# An antibody Fv against a Pseudomonas DUF6555 protein

The target was a DUF6555 family protein from Pseudomonas sp. HR96, possibly a single domain of it: MSKKLYIISYHLHGQPKQFPIHTDQPLTESEAWHWAACDVGVARIPKSTRDKFEKMTKQTAGRFGITDVGYQVR

The starting binder was an antibody Fv, with a heavy chain (HC) and a light chain (LC): VH: QVQLVESGGGLIQPGGSLRLSCAVSGFTFSSAAMTWVRQAPGKGLEWVSVIFKSGLPLYADSVVGRFTISRDNSKNTLYLQMNSLRAEDTAVYYCASRDDPGLSPAYLEYWGQGTLVTVSS VL: DIQMTQSPSTLSASVGDRVTITCRASQSISDDLAWYQQKPGKAPKLLIYDADSLQSGVPSRFSGSGSGTEFTLTISSLQPDDFATYYCQQAYDLESVTFGQGTKVDIK

The two are predicted to dock like this:
Amino acid sequence: MSKKLYIISYHLHGQPKQFPIHTDQPLTESEAWHWAACDVGVARIPKSTRDKFEKMTKQTAGRFGITDVGYQVR
Amino acid sequence: QVQLVESGGGLIQPGGSLRLSCAVSGFTFSSAAMTWVRQAPGKGLEWVSVIFKSGLPLYADSVVGRFTISRDNSKNTLYLQMNSLRAEDTAVYYCASRDDPGLSPAYLEYWGQGTLVTVSS
Amino acid sequence: DIQMTQSPSTLSASVGDRVTITCRASQSISDDLAWYQQKPGKAPKLLIYDADSLQSGVPSRFSGSGSGTEFTLTISSLQPDDFATYYCQQAYDLESVTFGQGTKVDIK
């Protein structure tokens, strides 16, 4: 089982941001939005790799100025 | 040992301005959400503002447009710029934070001892 | 905004008593609730987070329960150090964090 490095990108009030995460599962769009919210600081970091992510919708994250979330395997 | 120390309070006339500071030591300031909470004399606690590690600020409706929260991570210092002060802003102002990123940033684990702001003619 | 209403506003109790304070939210906040203790002239102190999780260093006589709209703080056997004012706080809406109005616990 190999871990992958993802680069997550987003905008915070129009300012571009990016950061890396390591995971042993393919990222989903929902998870990428949650990690972006964690990077901003509005969402809790999950306790374990098996923790169920709270779904972070575009509408929920958008209230904090988070837009244009994307991710890419490195 | 965690320490949060507020300063900058005092007596000011309505319409005046003050800047509060909170000096922080004992945890990683740059990764923490930093919060201001106020308490009017003999009254309860009122959340004022938070600034997240990203620099994103949020404000209570009662202060939005008048107060500006900011942080200087190189100095481990939180600020609150208070403009257009009103009598209703009279309170002890606390800075507060939590260190564990697994907790909600709204939970306030560490508190300073407060600085008094009095807005009076 | 989510209103947090505590009851009672004040209570009198003796050392050794079991004390229960309630907090009601105007809408569901899941378990996103904290309890704080404040003594005169001092800053508040976090006791309970996530409705029922005890903060490090807080005596085990303190406990919390509830979810949704109704929550309780219980002190199983009141000690002299516990005479204080207690506040609940919702952490569900980060854009408008709110506290209850407080419950003062006085010596009988």
């Amino acid at each position: 089982m190999s871990k992958k490095l993802y680069i997550i990108s987003y905008h915070l009030h129009g300012q571009p941001k990016q950061f890396p995460i390591h995971t042993d599962q393919p990222l989903t769009e929902s998870e990428a939005w949650h990690w972006a919210a964690c990077d901003v600081g509005v969402a809790r970091i999950p306790k374990s790799t098996r923790d169920k992510f709270e779904k972070m919708t575009k509408q929920t994250a958008g209230r904090f100025g988070i837009t244009d979330v994307g991710y890419q395997v490195r | 040992q965690v320490q949060l120390v507020e300063s900058g309070g005092g007596l000011i006339q309505p319409g005046g301005s003050l800047r509060l500071s909170c000096a922080v030591s004992g945890f990683t300031f740059s990764s923490a959400a930093m919060t201001w909470v106020r308490q009017a004399p003999g009254k309860g606690l009122e959340w004022v503002s938070v600034i997240f590690k990203s620099g994103l600020p949020l404000y209570a409706d009662s202060v939005v447009g008048r107060f500006t929260i900011s942080r200087d991570n190189s100095k481990n210092t939180l600020y609150l710029q208070m403009n257009s002060l009103r009598a209703e802003d009279t309170a002890v102002y606390y800075c507060a934070s939590r260190d564990d990123p697994g907790l909600s940033p709204a939970y306030l684990e560490y508190w300073g001892q407060g600085t008094l702001v009095t807005v009076s003619s | 905004d989510i209103q947090m209403t505590q009851s009672p506003s004040t209570l009198s109790a003796s050392v050794g008593d079991r004390v229960t304070i309630t907090c009601r939210a105007s809408q569901s906040i899941s378990d996103d609730l904290a309890w704080y203790q404040q003594k005169p002239g001092k800053a508040p102190k976090l006791l309970i987070y996530d409705a029922d999780s005890l903060q490090s260093g807080v005596p085990s006589r303190f406990s919390g329960s509830g979810s949704g709209t109704e929550f309780t703080l219980t002190i199983s056997s009141l000690q002299p150090d516990d005479f204080a004012t207690y506040y609940c706080q919702q952490a569900y809406d980060l854009e408008s964090v709110t506290f209850g109005q407080g419950t003062k616990v006085d010596i009988k």

The site ran from the target's helical Asp39 and Val40 into a loop bearing Gly41, Val42, Arg44 and Ile45, and included helical Arg63 and Phe64. Binder residues are labelled HC or LC and numbered sequentially along each chain; unlabelled residues belong to the target. All structures and binding outcomes were computed rather than measured. The starting binder served as the first lead.

## HC p.Phe52Gly + HC p.Tyr107Ala

HC Phe52, in CDR-H2, rested on Gly41 and Val42, while HC Tyr107, in CDR-H3, grazed Arg44. Modelling suggested that the swaps would render the binder far less potent than the current lead. No reliable complex emerged. Glycine leaves the target backbone exposed for a ring to lie on, so removing the ring over Gly41 may have been costly.

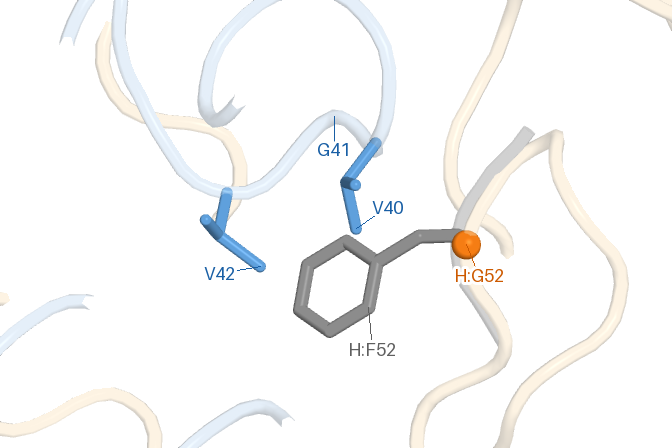
HC p.Phe52Gly overlaid on the earlier pose beside Val40, Gly41 and Val42, with the old side chain gray, the new orange and target residues blue. These views use one predicted model apiece and draw its polar contacts as dashes; a bond that most other predictions lack is treated as absent in the text.

## HC p.Lys53Arg + HC p.Ser104Asn

HC Lys53 lay against Asp39 and Gly41, and HC Ser104 brushed Arg44. Should the binder carry these swaps, its affinity was predicted to fall steeply. Its placement was uncertain. Arginine kept the positive charge, but its broader tip may have fitted poorly.

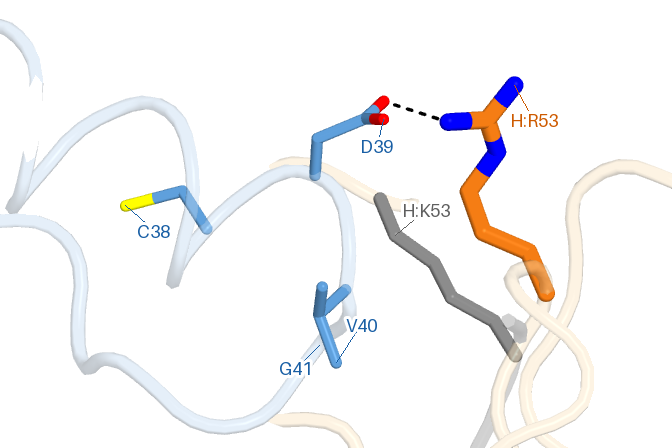
HC p.Lys53Arg beside target residues Cys38 to Gly41.

## HC p.Phe52Tyr + HC p.Pro101Leu + HC p.Gly102Glu

HC Phe52 covered Gly41 and Val42. HC Pro101 leaned on Ile45 and shared a backbone hydrogen bond with it, while HC Gly102 skimmed Arg44 and Ile45. With these swaps in place, the modelled binder bound much worse and had no dependable orientation. Losing proline's rigidity could have loosened the backbone pairing.

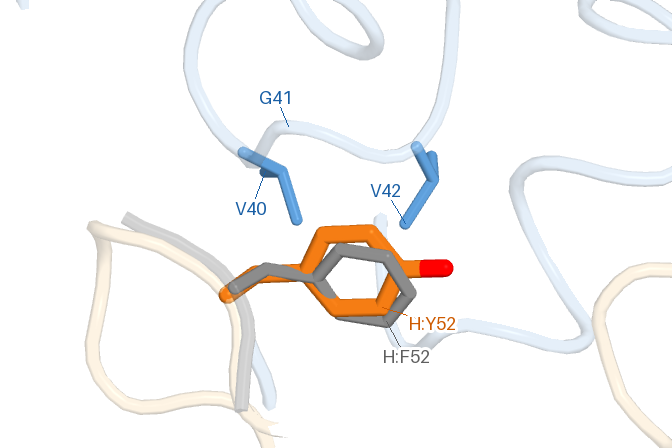
HC p.Phe52Tyr beside Val40, Gly41 and Val42.

## LC p.Asp93Gly + LC p.Glu95Lys

In CDR-L3, LC Asp93 lightly touched Arg63, while LC Glu95 formed a salt bridge with it and contacted Phe64. The swaps yielded a binder expected to grip far less firmly, with its position unresolved. Removing both acids and setting a lysine near Arg63 probably turned attraction into repulsion.

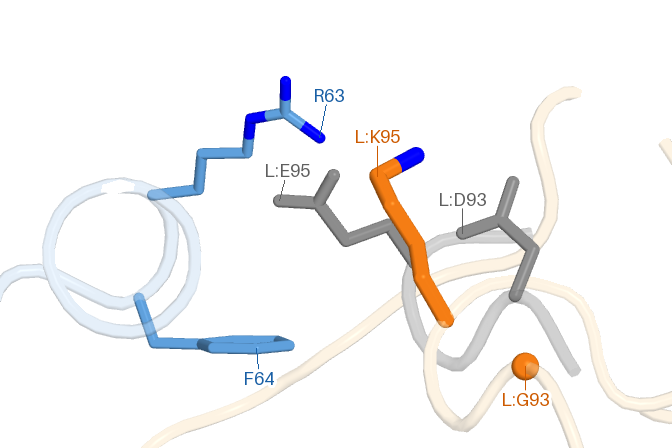
LC p.Asp93Gly + LC p.Glu95Lys near Arg63 and Phe64.

## HC p.Phe52Tyr + HC p.Leu103Arg + HC p.Ser104Asn

HC Phe52 sat on Gly41 and Val42; HC Leu103 and HC Ser104 only just reached Arg44. The swaps greatly weakened predicted binding, leaving no trustworthy interface. Tyrosine's hydroxyl may have lacked room or a polar partner, though it was not tested alone.

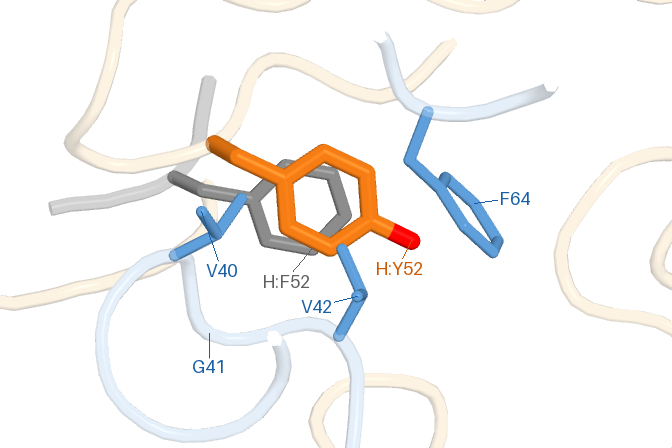
HC p.Phe52Tyr among Val40, Gly41, Val42 and Phe64.

## HC p.Phe52Gln + HC p.Leu56Tyr

HC Leu56 nestled among His13, Val40 and Phe64, near where HC Phe52 met Gly41 and Val42. These swaps seemed to hurt computed binding, and the docking was doubtful. Polar glutamine and bulky tyrosine may each have disturbed this largely nonpolar patch.

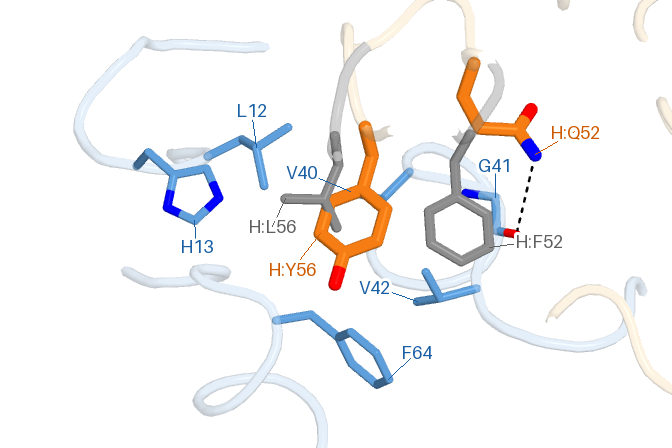
HC p.Phe52Gln + HC p.Leu56Tyr near His13, Val40, Gly41, Val42 and Phe64.

## LC p.Asp32Ala + LC p.Asp50Val

LC Asp32, in CDR-L1, and LC Asp50, in CDR-L2, each formed a salt bridge with Arg44. The swaps were predicted to render the binder far less potent. No convincing complex remained, perhaps because Arg44 lost both counter-charges at once.

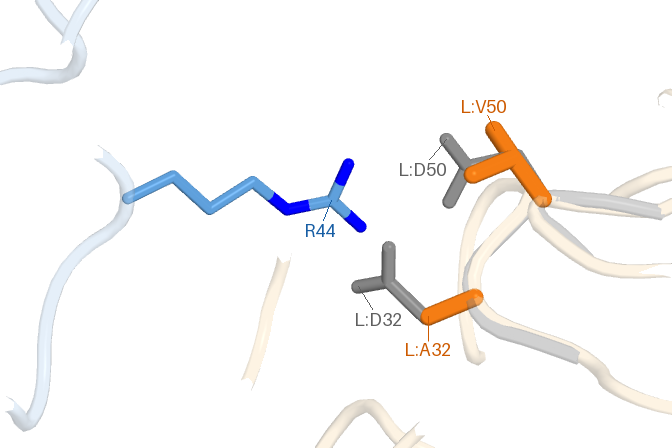
LC p.Asp32Ala + LC p.Asp50Val overlaid on the earlier pose beside Arg44.

## HC p.Leu58Phe + HC p.Pro101Met + HC p.Tyr107Phe

HC Leu58 contacted Phe64, HC Pro101 held Ile45, and HC Tyr107 grazed Arg44. With this trio, modelled affinity fell sharply and the binding mode was unclear. All the replacements were hydrophobic, suggesting that shape or loop rigidity mattered beyond nonpolar character.

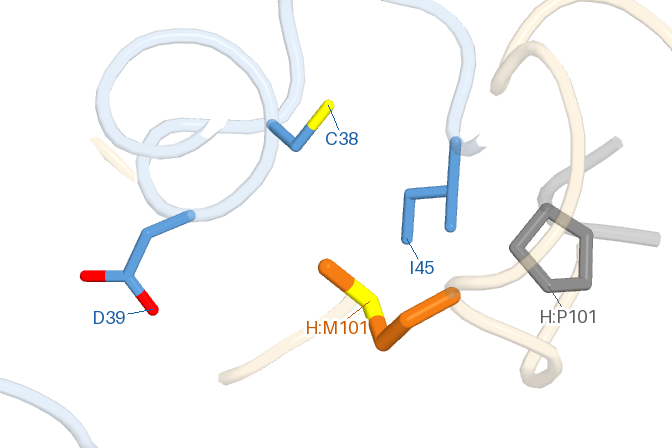
HC p.Pro101Met near Cys38, Asp39 and Ile45.

## HC p.Pro101Leu + HC p.Leu103Tyr + HC p.Pro105Leu

HC Pro101 paired with Ile45, HC Leu103 brushed Arg44, and HC Pro105 skimmed Gly41 and Val42. Thus altered, the binder was expected to bind much worse and could not be placed reliably. Removing both prolines plausibly left CDR-H3 too flexible.

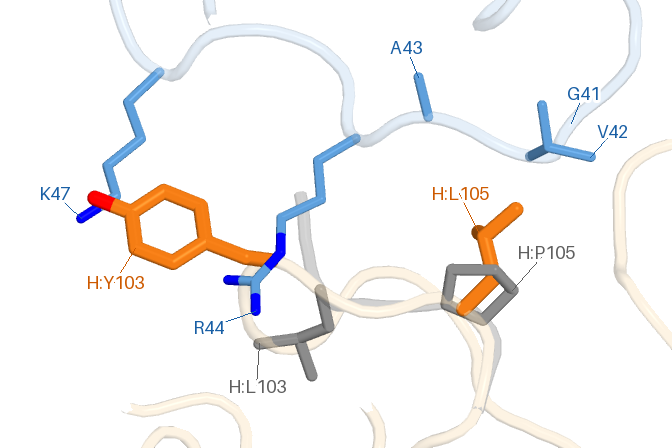
HC p.Leu103Tyr + HC p.Pro105Leu overlaid on the earlier pose near Gly41 to Arg44 and Lys47.

## HC p.Pro101Asp + HC p.Gly102Asp + HC p.Pro105Ser

HC Pro101 and HC Gly102 faced Ile45, the latter also grazing Arg44, while HC Pro105 lay at the edge of Gly41 and Val42. The swaps yielded a far looser predicted grip and an uncertain geometry. Any attraction to Arg44 was perhaps outweighed by the lost prolines and by placing charges against Ile45.

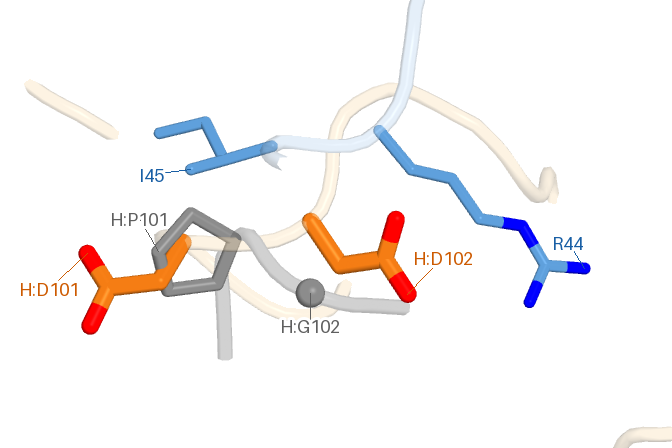
HC p.Pro101Asp + HC p.Gly102Asp overlaid on the earlier pose beside Arg44 and Ile45.

## HC p.Phe52Tyr + HC p.Ser54Val + LC p.Leu94Ile

HC Phe52 and LC Leu94 both touched Val42. HC Ser54 sat against Val40 and hydrogen-bonded to its backbone through both main chain and side chain. The swaps markedly weakened computed binding, and no credible arrangement was found. Valine cannot supply serine's hydroxyl bond, one possible cause.

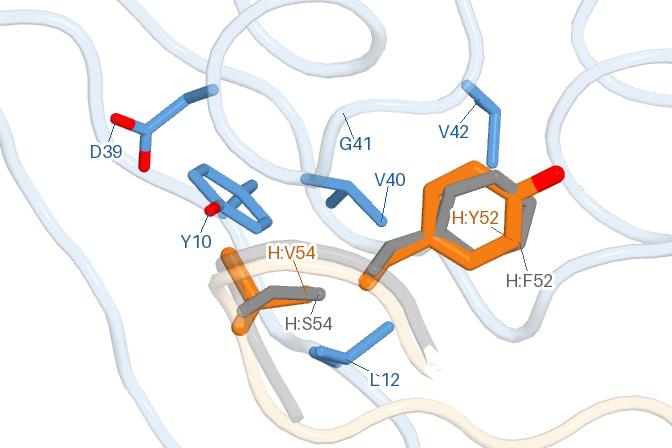
HC p.Phe52Tyr + HC p.Ser54Val overlaid on the earlier pose near Leu12 and Asp39 to Val42.

## HC p.Gly102Tyr + HC p.Leu103Arg

HC Gly102 made glancing contact with Arg44 and Ile45, as HC Leu103 did with Arg44. These swaps seemed to help predicted binding, and the design became the current lead.

HC Tyr102 spread across Ile45, Pro46 and Lys47, whereas HC Arg103 still only brushed Arg44. The salt bridge between LC Asp32 and Arg44 was lost. Aromatic rings stack well on proline and on the aliphatic part of lysine, so the added surface likely explained the gain, although tyrosine was not tested alone.

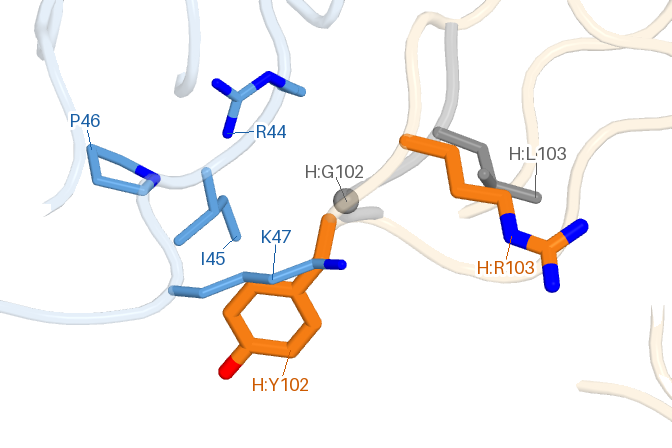
HC p.Gly102Tyr + HC p.Leu103Arg beside Arg44, Ile45, Pro46 and Lys47.

## HC p.Phe52Trp + HC p.Pro101Tyr + HC p.Tyr102Glu

HC Phe52 covered Gly41 and Val42, HC Pro101 held Ile45, and HC Tyr102 spanned Ile45 to Lys47. Modelling indicated a binder far less potent than the current lead, with no clear placement. The larger rings may have crowded the site, while glutamate gave up tyrosine's flat face.

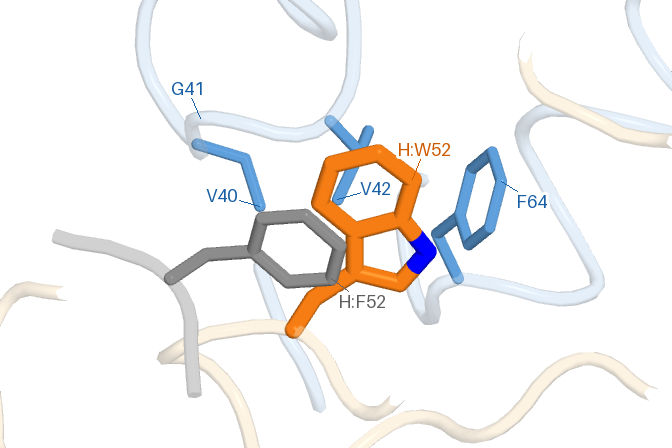
HC p.Phe52Trp near Val40, Gly41, Val42 and Phe64.

## HC p.Leu58His + HC p.Pro101Gln + HC p.Arg103Gln

HC Leu58 met Phe64, HC Pro101 paired with Ile45, and HC Arg103 skirted Arg44. With these swaps, expected affinity dropped steeply and the complex was poorly defined. Polar side chains probably made poor partners for Phe64 and Ile45, and proline's constraint was again missing.

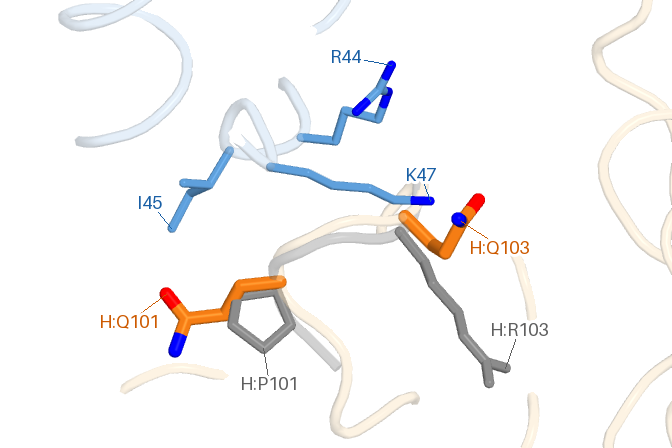
HC p.Pro101Gln + HC p.Arg103Gln near Arg44, Ile45 and Lys47.

## HC p.Ser54Gly + HC p.Ser104Arg

HC Ser54 hydrogen-bonded to Val40, and HC Ser104 lightly touched Arg44. Carrying both swaps, the modelled binder bound much worse, without a reliable orientation. Glycine, like valine before it, lacked the hydroxyl, and the new arginine may also have been repelled by Arg44.

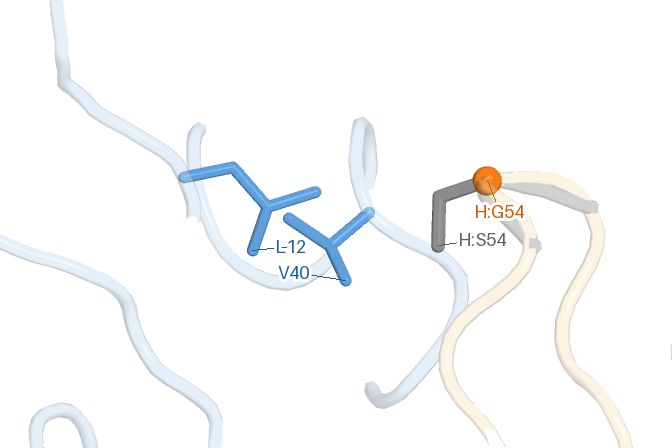
HC p.Ser54Gly overlaid on the earlier pose near Leu12 and Val40.

## LC p.Asp32Glu + LC p.Glu95Leu

In the current lead, LC Asp32 sat close to the like-charged Glu54. LC Glu95 lay against Arg63 and Phe64, forming a salt bridge with the former. The swaps yielded a binder predicted to grip more firmly, and it became the current lead.

LC Glu32 made no persistent target contact, which presumably eased the repulsion. LC Leu95 gave up the salt bridge but still rested on Arg63 and Phe64. Given the earlier result with lysine, this position appeared to accept a nonpolar side chain more readily than a positive one. Either swap could have supplied the gain.

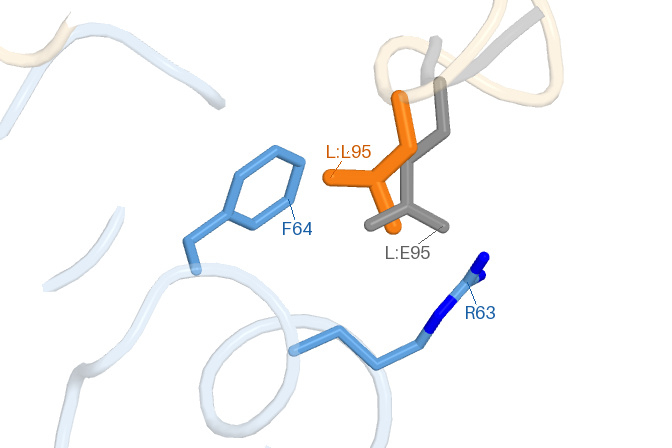
LC p.Glu95Leu beside Arg63 and Phe64.

## HC p.Arg98Asn + HC p.Ser104Asn + LC p.Asp52Ser

HC Arg98, in CDR-H3, and LC Asp52, in CDR-L2, had no lasting target contact, while HC Ser104 grazed Arg44. The swaps improved predicted binding, and the design became the current lead.

HC Asn104 still grazed Arg44 and the other two stayed clear of the target, so their contacts did not explain the gain. Asparagine's acceptance here hinted that the accompanying swaps were responsible in the earlier designs containing HC p.Ser104Asn, though the background had changed.

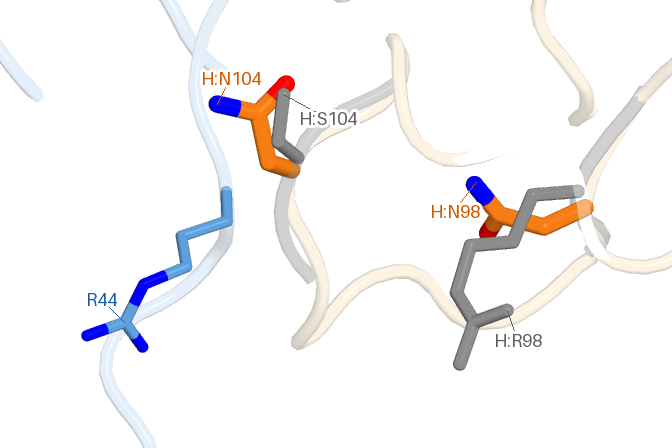
HC p.Arg98Asn + HC p.Ser104Asn with the target's Arg44.

## The final design

The best design carried HC p.Arg98Asn + HC p.Gly102Tyr + HC p.Leu103Arg + HC p.Ser104Asn + LC p.Asp32Glu + LC p.Asp52Ser + LC p.Glu95Leu: VH: QVQLVESGGGLIQPGGSLRLSCAVSGFTFSSAAMTWVRQAPGKGLEWVSVIFKSGLPLYADSVVGRFTISRDNSKNTLYLQMNSLRAEDTAVYYCASNDDPYRNPAYLEYWGQGTLVTVSS VL: DIQMTQSPSTLSASVGDRVTITCRASQSISDELAWYQQKPGKAPKLLIYDASSLQSGVPSRFSGSGSGTEFTLTISSLQPDDFATYYCQQAYDLLSVTFGQGTKVDIK

It was predicted to bind far better than the start, through a confidently modelled interface. LC Asp93 now formed the salt bridge with Arg63, LC Tyr92 hydrogen-bonded to Glu54, and HC Pro105 rested on Val42. Neither original salt bridge to Arg44 remained.

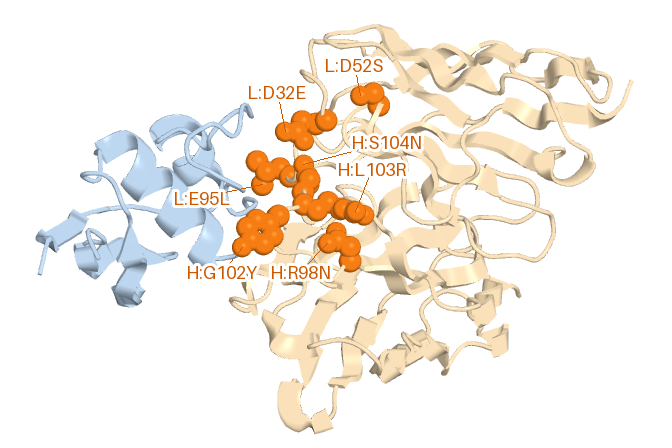
The final complex, with the target pale blue, the binder pale orange and side chains that differ from the start as orange spheres.

## What this target wants from a binder

The predictions favored keeping CDR-H2 intact: HC Phe52 over Gly41 and Val42, HC Lys53 against Asp39, the HC Ser54 hydroxyl at Val40's backbone, and HC Leu56 and HC Leu58 against Phe64. In CDR-H3 they favored HC Pro101 paired with Ile45, an aromatic ring at HC 102 across Ile45 to Lys47, and HC Pro105 on Val42. In CDR-L3 they favored leucines at LC 94 and LC 95 around Phe64, with an acid at LC 93 for Arg63.

They disfavored every design that replaced HC Phe52, HC Ser54 or HC Pro101. Positive charge facing Arg63, an acid crowding Glu54 and removal of both acids near Arg44 also appeared best avoided. Because swaps always came in groups, these preferences for single positions remained inferences.